Designing a nanobody against a Micromonospora flavin reductase

The site on this flavin reductase from Micromonospora posed a problem of mixed chemistry. Its largely helical surface set leucine, methionine, valine and tyrosine beside acidic and basic side chains, so a binder had to cover greasy patches while accommodating the charges next to them.

Target sequence: MTDGAERPGVRADEHAPTTPGWNCGSCGEEWPCATKRGRLLAEYGGDRAMLSVYLGSCLAAATEDLRTAPVMSLQDRFIGWIPRRR

Starting nanobody: QVQLQESGGGLVQAGGSLRLSCAASGYTVSDLGVGWYRQAPGKEREFVAAIWRDGRTLYADSVKGRFTISRDNAKNTVYLQMNSLKPEDTAVYYCAAIIPPVSPERYWGQGTQVTVSS

Folding the sequences together gives this model.
């Protein structure tokens, strides 16, 4: 039985956001999903500044797309989860 | 693909000023997050300053008050104005861009040397 778990040509494990809804394209949860959060921390390491720039840029776009969401809620969702110093 | 070209580096005496440019091609710079980094000999590359898509800025503590990042959309270029330069600012300066939201991959320029003599 061939399993097609990895659908060819689809970013099945990229966990990129869909727009304008901003859900994860891989798992369907609100982006950034738990998997993406872990990957971002691994990819950026101690470079919290540019991680904040990346997510802050996404937040700016999400604010335009999700106009009914409170800005503070979006800020917490996109930026507030980033582990600070510890 | 986005391509970045730094310019404006050089030799300057302590207390002097330089303005670095990061010219982008292949993308509109207002769609990018852009950061400046620097790497001195024997040290790891460190963050200097960044500008978000919406124009907000962020600075490393070591450069706050002395460096200013800005963007000129008409020229598709990001600038780093460096004032009150110190010998400790000597490094190769790199700009990097990110293209949110699809991928967090950073695209790097080639670097420009800044040398601050005492």
């Amino acid at each position: 039985m061939t399993d097609g778990a990895e659908r060819p040509g689809v970013r099945a494990d990229e966990h990129a956001p869909t727009t304008p809804g901003w859900n994860c394209g891989s798992c369907g949860e609100e982006w950034p999903c738990a998997t993406k959060r872990g990957r971002l921390l691994a990819e950026y390491g101690g470079d919290r500044a540019m991680l904040s720039v990346y997510l802050g840029s996404c937040l700016a776009a999400a604010t335009e797309d999700l106009r009914t969401a409170p800005v503070m809620s979006l800020q917490d969702r996109f930026i507030g989860w980033i582990p600070r110093r510890r | 693909q986005v391509q970045l070209q730094e310019s404006g580096g050089g030799l300057v005496q302590a207390g002097g000023s330089l303005r670095l440019s990061c010219a982008a091609s292949g993308y509109t710079v207002s769609d990018l997050g852009v950061g400046w980094y620097r790497q001195a000999p024997g040290k790891e590359r460190e963050f200097v300053a960044a500008i978000w898509r919406d124009g907000r800025t962020l600075y490393a503590d070591s450069v706050k008050g002395r460096f200013t990042i800005s963007r000129d959309n008409a020229k598709n270029t990001v600038y780093l104005q460096m004032n009150s330069l110190k010998p400790e600012d000597t490094a190769v300066y790199y700009c990097a861009a990110i293209i949110p939201p699809v991928s967090p991959e950073r695209y790097w320029g080639q670097g420009t040397q800044v040398t601050v003599s005492s």

All structures and binding changes described here were predicted by computation, and none was observed in an experiment. Residues are numbered sequentially along each chain, without an antibody numbering scheme. Every change was made in the nanobody, and each design was built on and compared with the best so far, called the working design.

1. Combining p.Arg56Gln, p.Ile98Phe and p.Pro104Gly gave a design that scored below the starting nanobody. In CDR3, Ile98 had rested against the target's Met50, Val53 and Tyr54, and Pro104 against its Leu40, Tyr44 and Tyr54, while Arg56 in CDR2 had only grazed the target. The variant had no reliable modelled pose, and the loss could not be assigned to any one change.

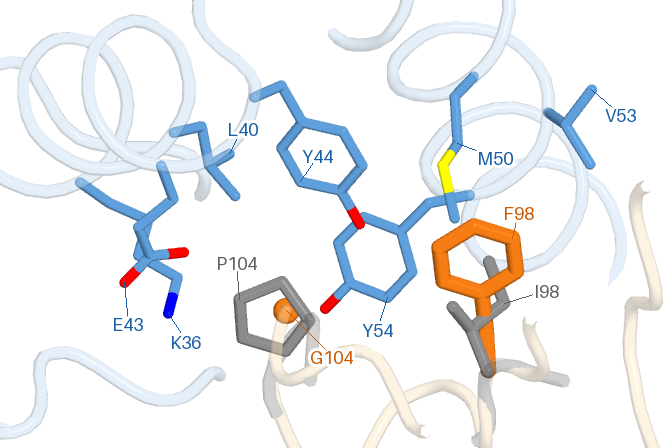
The p.Ile98Phe and p.Pro104Gly changes near target Leu40, Tyr44, Met50 and Tyr54, with old side chains gray, new ones orange and target residues blue. Throughout, dashed lines are the polar contacts of just the one model drawn; the text counts only contacts that most of the models share.

2. With p.Pro101Gly alone, the nanobody was predicted to bind much more weakly. This CDR3 proline had touched the target's Trp22 and made a backbone hydrogen bond to its Tyr54. Glycine removes the ring and frees the backbone, which may have unsettled this version of the loop, though no dependable pose emerged to show it.

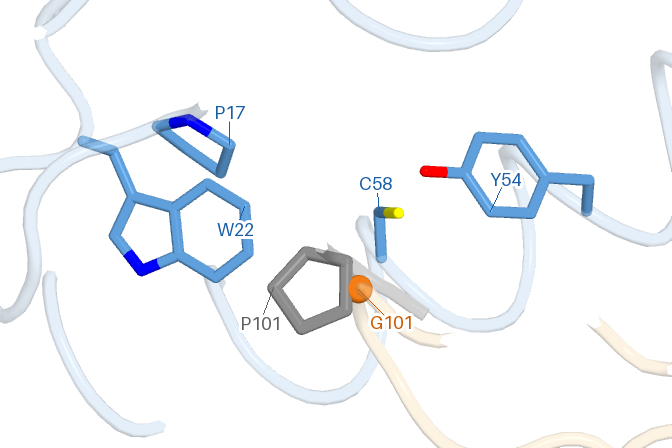
The p.Pro101Gly change with target Pro17, Trp22, Tyr54 and Cys58.

3. The p.Pro104Val design scored far above the starting nanobody. Valine kept the backbone hydrogen bond to target Tyr44 and the contact with Leu40, but traded packing on the target's Tyr44 and Tyr54 for its Arg39 and Glu43. Nearby, the binder's Ile98 reached target Tyr44, Pro101 met target Trp31, and Ser103 gained a backbone hydrogen bond to target Tyr54. Replacing the rigid ring with a compact, branched side chain probably let CDR3 settle better. This became the working design.

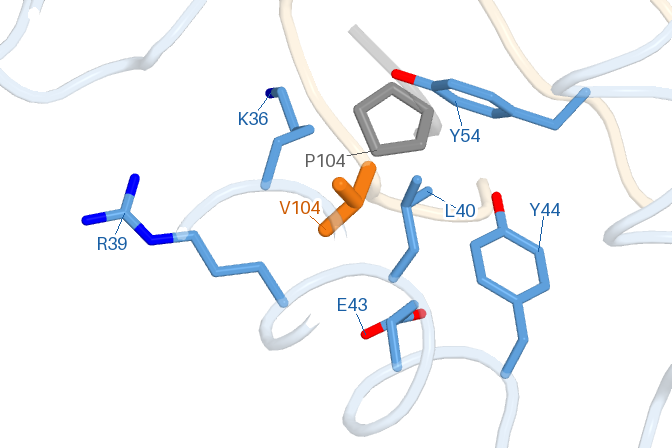
The p.Pro104Val change with target Arg39, Leu40, Glu43, Tyr44 and Tyr54.

4. Next came p.Ile98Leu, which scored far below the working design. Ile98 had filled a hydrophobic patch formed by the target's Tyr44, Met50, Val53 and Tyr54. Leucine is the same size but branches one carbon farther from the backbone, so shape was the likely problem. The variant could not be placed with confidence.

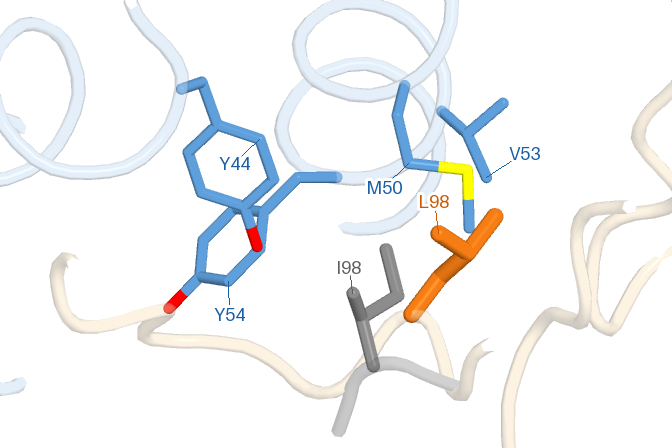
The p.Ile98Leu variant laid onto the earlier design's pose, with target Tyr44, Met50, Val53 and Tyr54.

5. After p.Arg106Lys, the nanobody was predicted to bind more tightly. At this CDR3 position, arginine had formed salt bridges with the target's Glu43 and Asp47 and a hydrogen bond to the Glu43 backbone. Lysine kept the Asp47 bridge and the packing on Tyr44, but simply lay against Glu43. Both suit an acidic patch, and the contacts did not explain the gain. Lys106 joined Val104 in the working design.

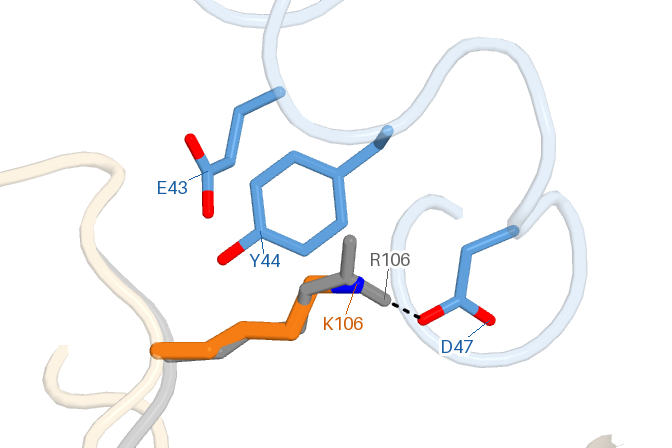
The p.Arg106Lys change with target Glu43, Tyr44 and Asp47.

6. Restoring proline with p.Val104Pro gave a design predicted to bind far more weakly. Proline regained the target's Tyr44 and Tyr54 but lost its Arg39. The binder's Ile98, Pro101 and Val102 also lost contacts with target Tyr44, Trp31 and Ala16, respectively. This supported the idea that position 104 influenced how the whole loop sat.

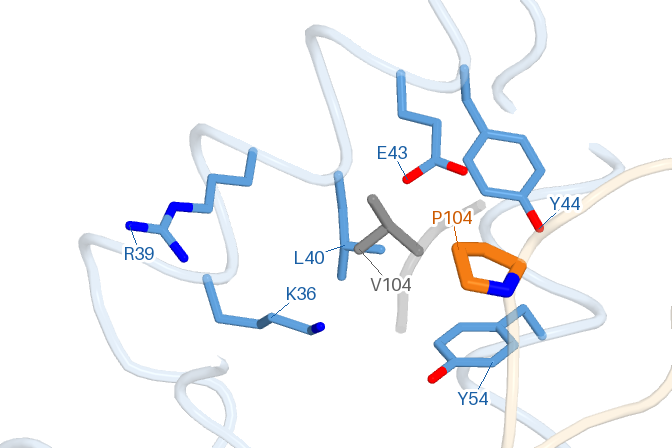
The p.Val104Pro change with target Arg39, Leu40, Glu43, Tyr44 and Tyr54.

7. A design carrying p.Gly35Leu, p.Arg53Ser and p.Val102Phe scored below the working design. Leu35 in CDR1 added packing on the target's Ala49, Met50 and Val53, and CDR2 position 53 stayed marginal. In CDR3, Val102 had touched target Ala16 and made a backbone hydrogen bond to target Lys36, whereas phenylalanine only skimmed them. The salt bridge from Lys106 to target Asp47 also vanished. These losses may have outweighed the new packing, but no change was tested separately.

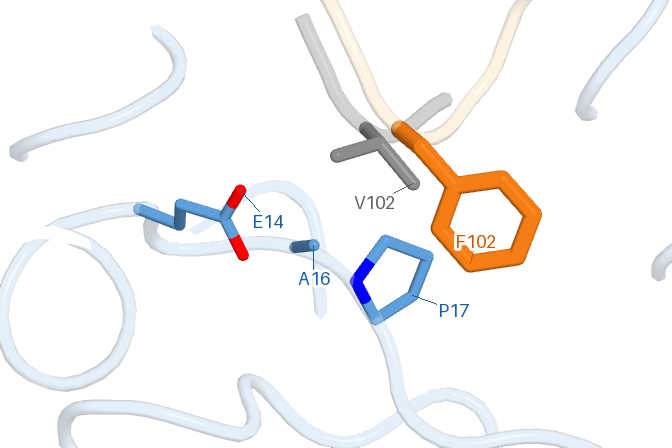
The p.Val102Phe change with target Glu14, Ala16 and Pro17.

8. Together, p.Gly33Leu, p.Trp52Leu and p.Leu58Met scored far below the working design. In CDR2, Trp52 had covered the target's Ser52, Val53 and Gly56, of which leucine reached only Val53. Leu33 in CDR1 and Met58 in CDR2 both gained contact with that same valine, while Ile98 lost it. Crowding around the valine and removal of the aromatic face were both plausible causes.

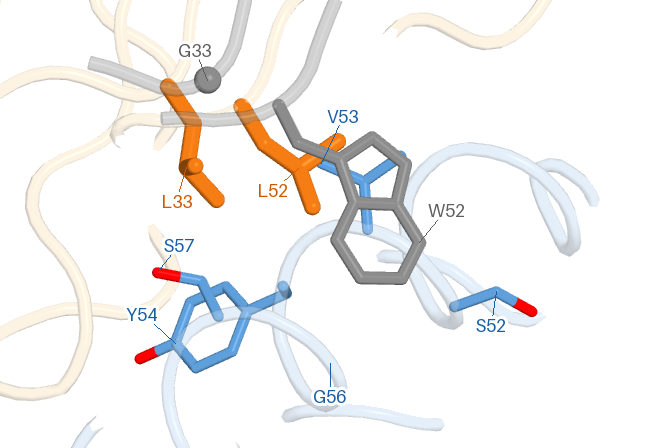
The p.Trp52Leu and p.Gly33Leu changes with target Ser52, Val53, Tyr54 and Gly56.

9. On its own, p.Trp52Phe scored about level with the working design. Phenylalanine covered the same target residues, Ser52, Val53 and Gly56, and the binder's Arg56 gained a hydrogen bond to the Gly56 backbone. A single flat ring seemed sufficient for this stretch of small side chains. The working design kept Trp52.

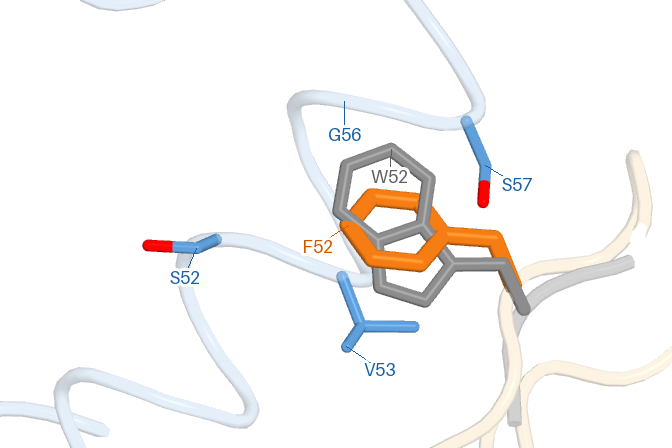
The p.Trp52Phe change with target Ser52, Val53, Gly56 and Ser57.

10. The combination of p.Gly35Pro, p.Ile98Leu and p.Pro101Asp was predicted to bind much more weakly. Gly35 had only brushed target Met50, while Pro101 had lain against the target's Pro17 and Trp31, an unpromising spot for a charge. No trustworthy pose was found. Leucine at 98 had already been costly alone, so little could be learned about the other changes.

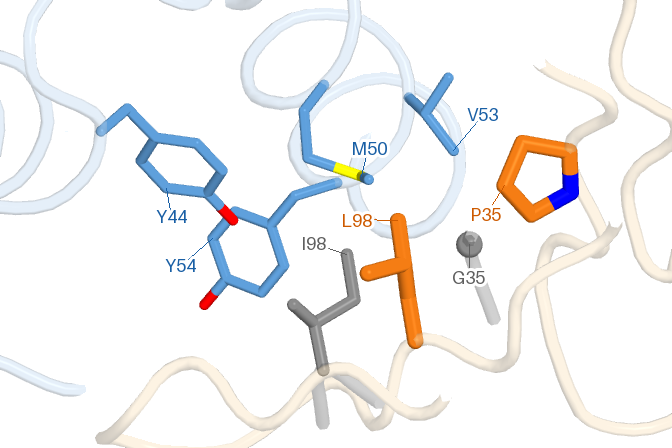
The p.Ile98Leu and p.Gly35Pro changes with target Tyr44, Met50, Val53 and Tyr54.

11. With p.Trp52Phe, p.Arg56Gln and p.Ile98Val, predicted binding was essentially unchanged. Phe52 again preserved the tryptophan's contacts, and Gln56 made no lasting contact. Val98 held the target's Tyr44, Met50 and Tyr54 but lost its Val53. Valine, like isoleucine, branches at the beta carbon, which may be why it was tolerated here when leucine had not been. None of the changes was kept.

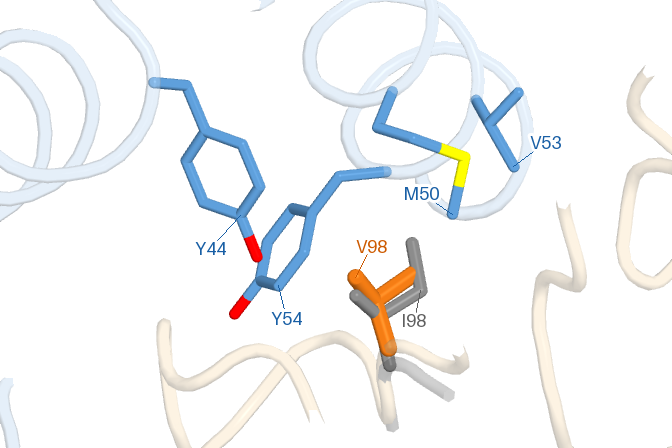
The p.Ile98Val change with target Tyr44, Met50, Val53 and Tyr54.

12. Making p.Ala50Phe, p.Leu58Met and p.Ile98Leu at once gave a design that scored far below the working design. In CDR2, Ala50 had sat at the edge of contact with the target's Met50 and Val53, and Leu58 had touched its Ala49. Phenylalanine may have been too bulky, but the pose was uncertain and Leu98 alone could have accounted for the result.

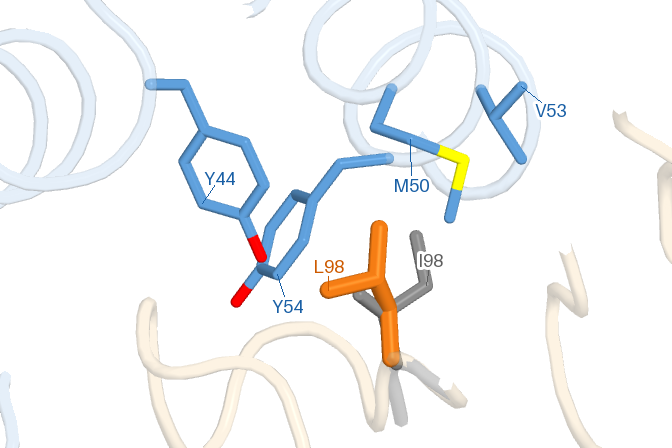
The p.Ile98Leu change laid onto the earlier design's pose, with target Tyr44, Met50, Val53 and Tyr54.

13. For p.Ala50Val, p.Val102Ile and p.Glu105Tyr, the prediction was much weaker binding. Of the original residues, only Val102 had made firm contacts, with the target's Ala16 and Lys36. Glu105 in CDR3 had just skirted its Glu43 and Tyr44. All three replacements added bulk, but without a credible pose the cause remained open.

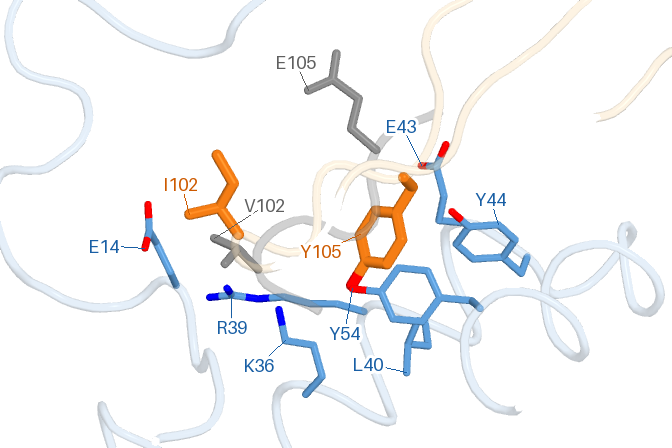
The p.Val102Ile and p.Glu105Tyr changes laid onto the earlier design's pose, with target Glu14, Lys36, Glu43 and Tyr44.

14. The single change p.Val104Tyr scored far below the working design. Tyrosine kept the backbone hydrogen bond to target Tyr44 and spread onto the target's Lys36, Tyr44 and Tyr54, losing Arg39. Meanwhile, Ile98 came away from target Tyr44, and Pro101 from target Pro17 and Trp31. Much like proline, the large ring appeared to make its own contacts at the expense of its neighbours.

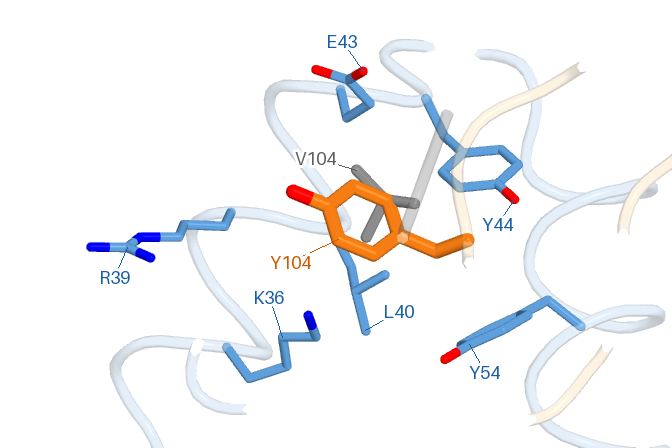
The p.Val104Tyr change with target Lys36, Arg39, Leu40, Glu43, Tyr44 and Tyr54.

15. Changing CDR3 with p.Pro100Leu, p.Val102Ala and p.Ser103Asp gave a nanobody predicted to bind far more weakly. Pro100 had packed against target Tyr54, Ser103 had bonded to it through the backbone, and Val102 had touched target Ala16. The loop may have lost its shape, although no convincing pose was available to separate the effects.

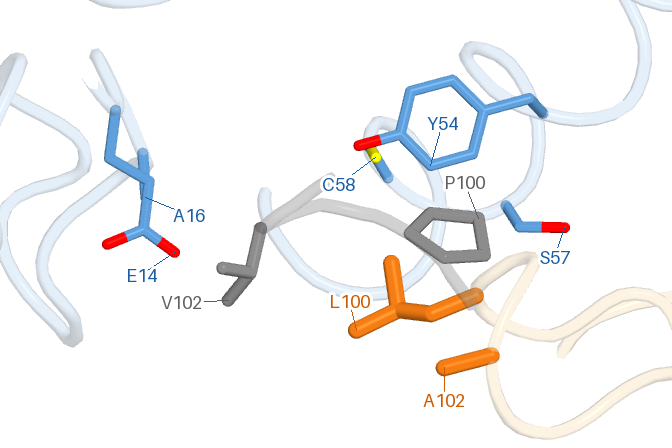
The p.Pro100Leu and p.Val102Ala changes with target Ala16, Tyr54, Ser57 and Cys58.

16. A design with p.Trp52Phe, p.Leu58Ile and p.Pro101Gly scored above the working design. Phe52 maintained the aromatic contacts, and Ile58 touched target Val53 as well as Ala49. Gly101 lost the packing on target Pro17 and Trp31 but kept the backbone hydrogen bond to Tyr54. The binder's Arg53 and Arg56 gained hydrogen bonds to target Ser57 and Gly56, respectively, while Val102 lost its contacts. Glycine had been costly in design 2, so its effect apparently depended on the surrounding sequence, which now included Val104 and Lys106. No single change could be credited, and all three were kept.

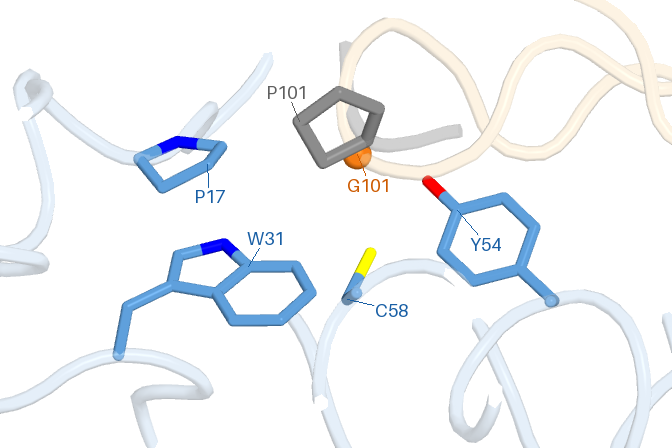
The p.Pro101Gly change with target Pro17, Trp31, Tyr54 and Cys58.

Design 16 was the best overall, carrying p.Trp52Phe, p.Leu58Ile, p.Pro101Gly, p.Pro104Val and p.Arg106Lys. It scored far above the starting nanobody, and its interface was modelled with confidence.

Final nanobody: QVQLQESGGGLVQAGGSLRLSCAASGYTVSDLGVGWYRQAPGKEREFVAAIFRDGRTIYADSVKGRFTISRDNAKNTVYLQMNSLKPEDTAVYYCAAIIPGVSVEKYWGQGTQVTVSS

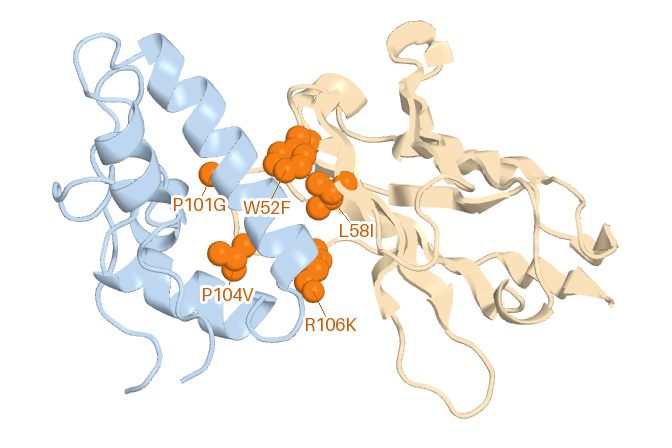
The whole final complex, with the target pale blue, the binder pale orange and the side chains that differ from the start as orange spheres.

For this target, the predictions favored a CDR3 with closely fitted hydrophobic side chains. Position 98 suited a beta-branched residue, isoleucine or possibly valine, against the target's Tyr44, Met50 and Tyr54. Position 104 suited valine against the target's Arg39, Leu40 and Glu43. Backbone hydrogen bonds ran from positions 101 and 103 to target Tyr54 and from 104 to target Tyr44, and Pro100 rested on Tyr54. At 106, lysine was preferred to arginine beside target Asp47.

Outside CDR3, the favored designs kept an aromatic ring at 52 over the target's Ser52, Val53 and Gly56, and isoleucine or leucine at 58 against its Ala49. The framework's Tyr37 and Phe47, never varied, met target Asp47 and Ala49, respectively.

The predictions argued most clearly against leucine at 98 and proline or tyrosine at 104. Added bulk at binder positions 33, 35, 50 and 102 also fared poorly, though only ever alongside other changes, and glycine at 101 was favored only in the final combination.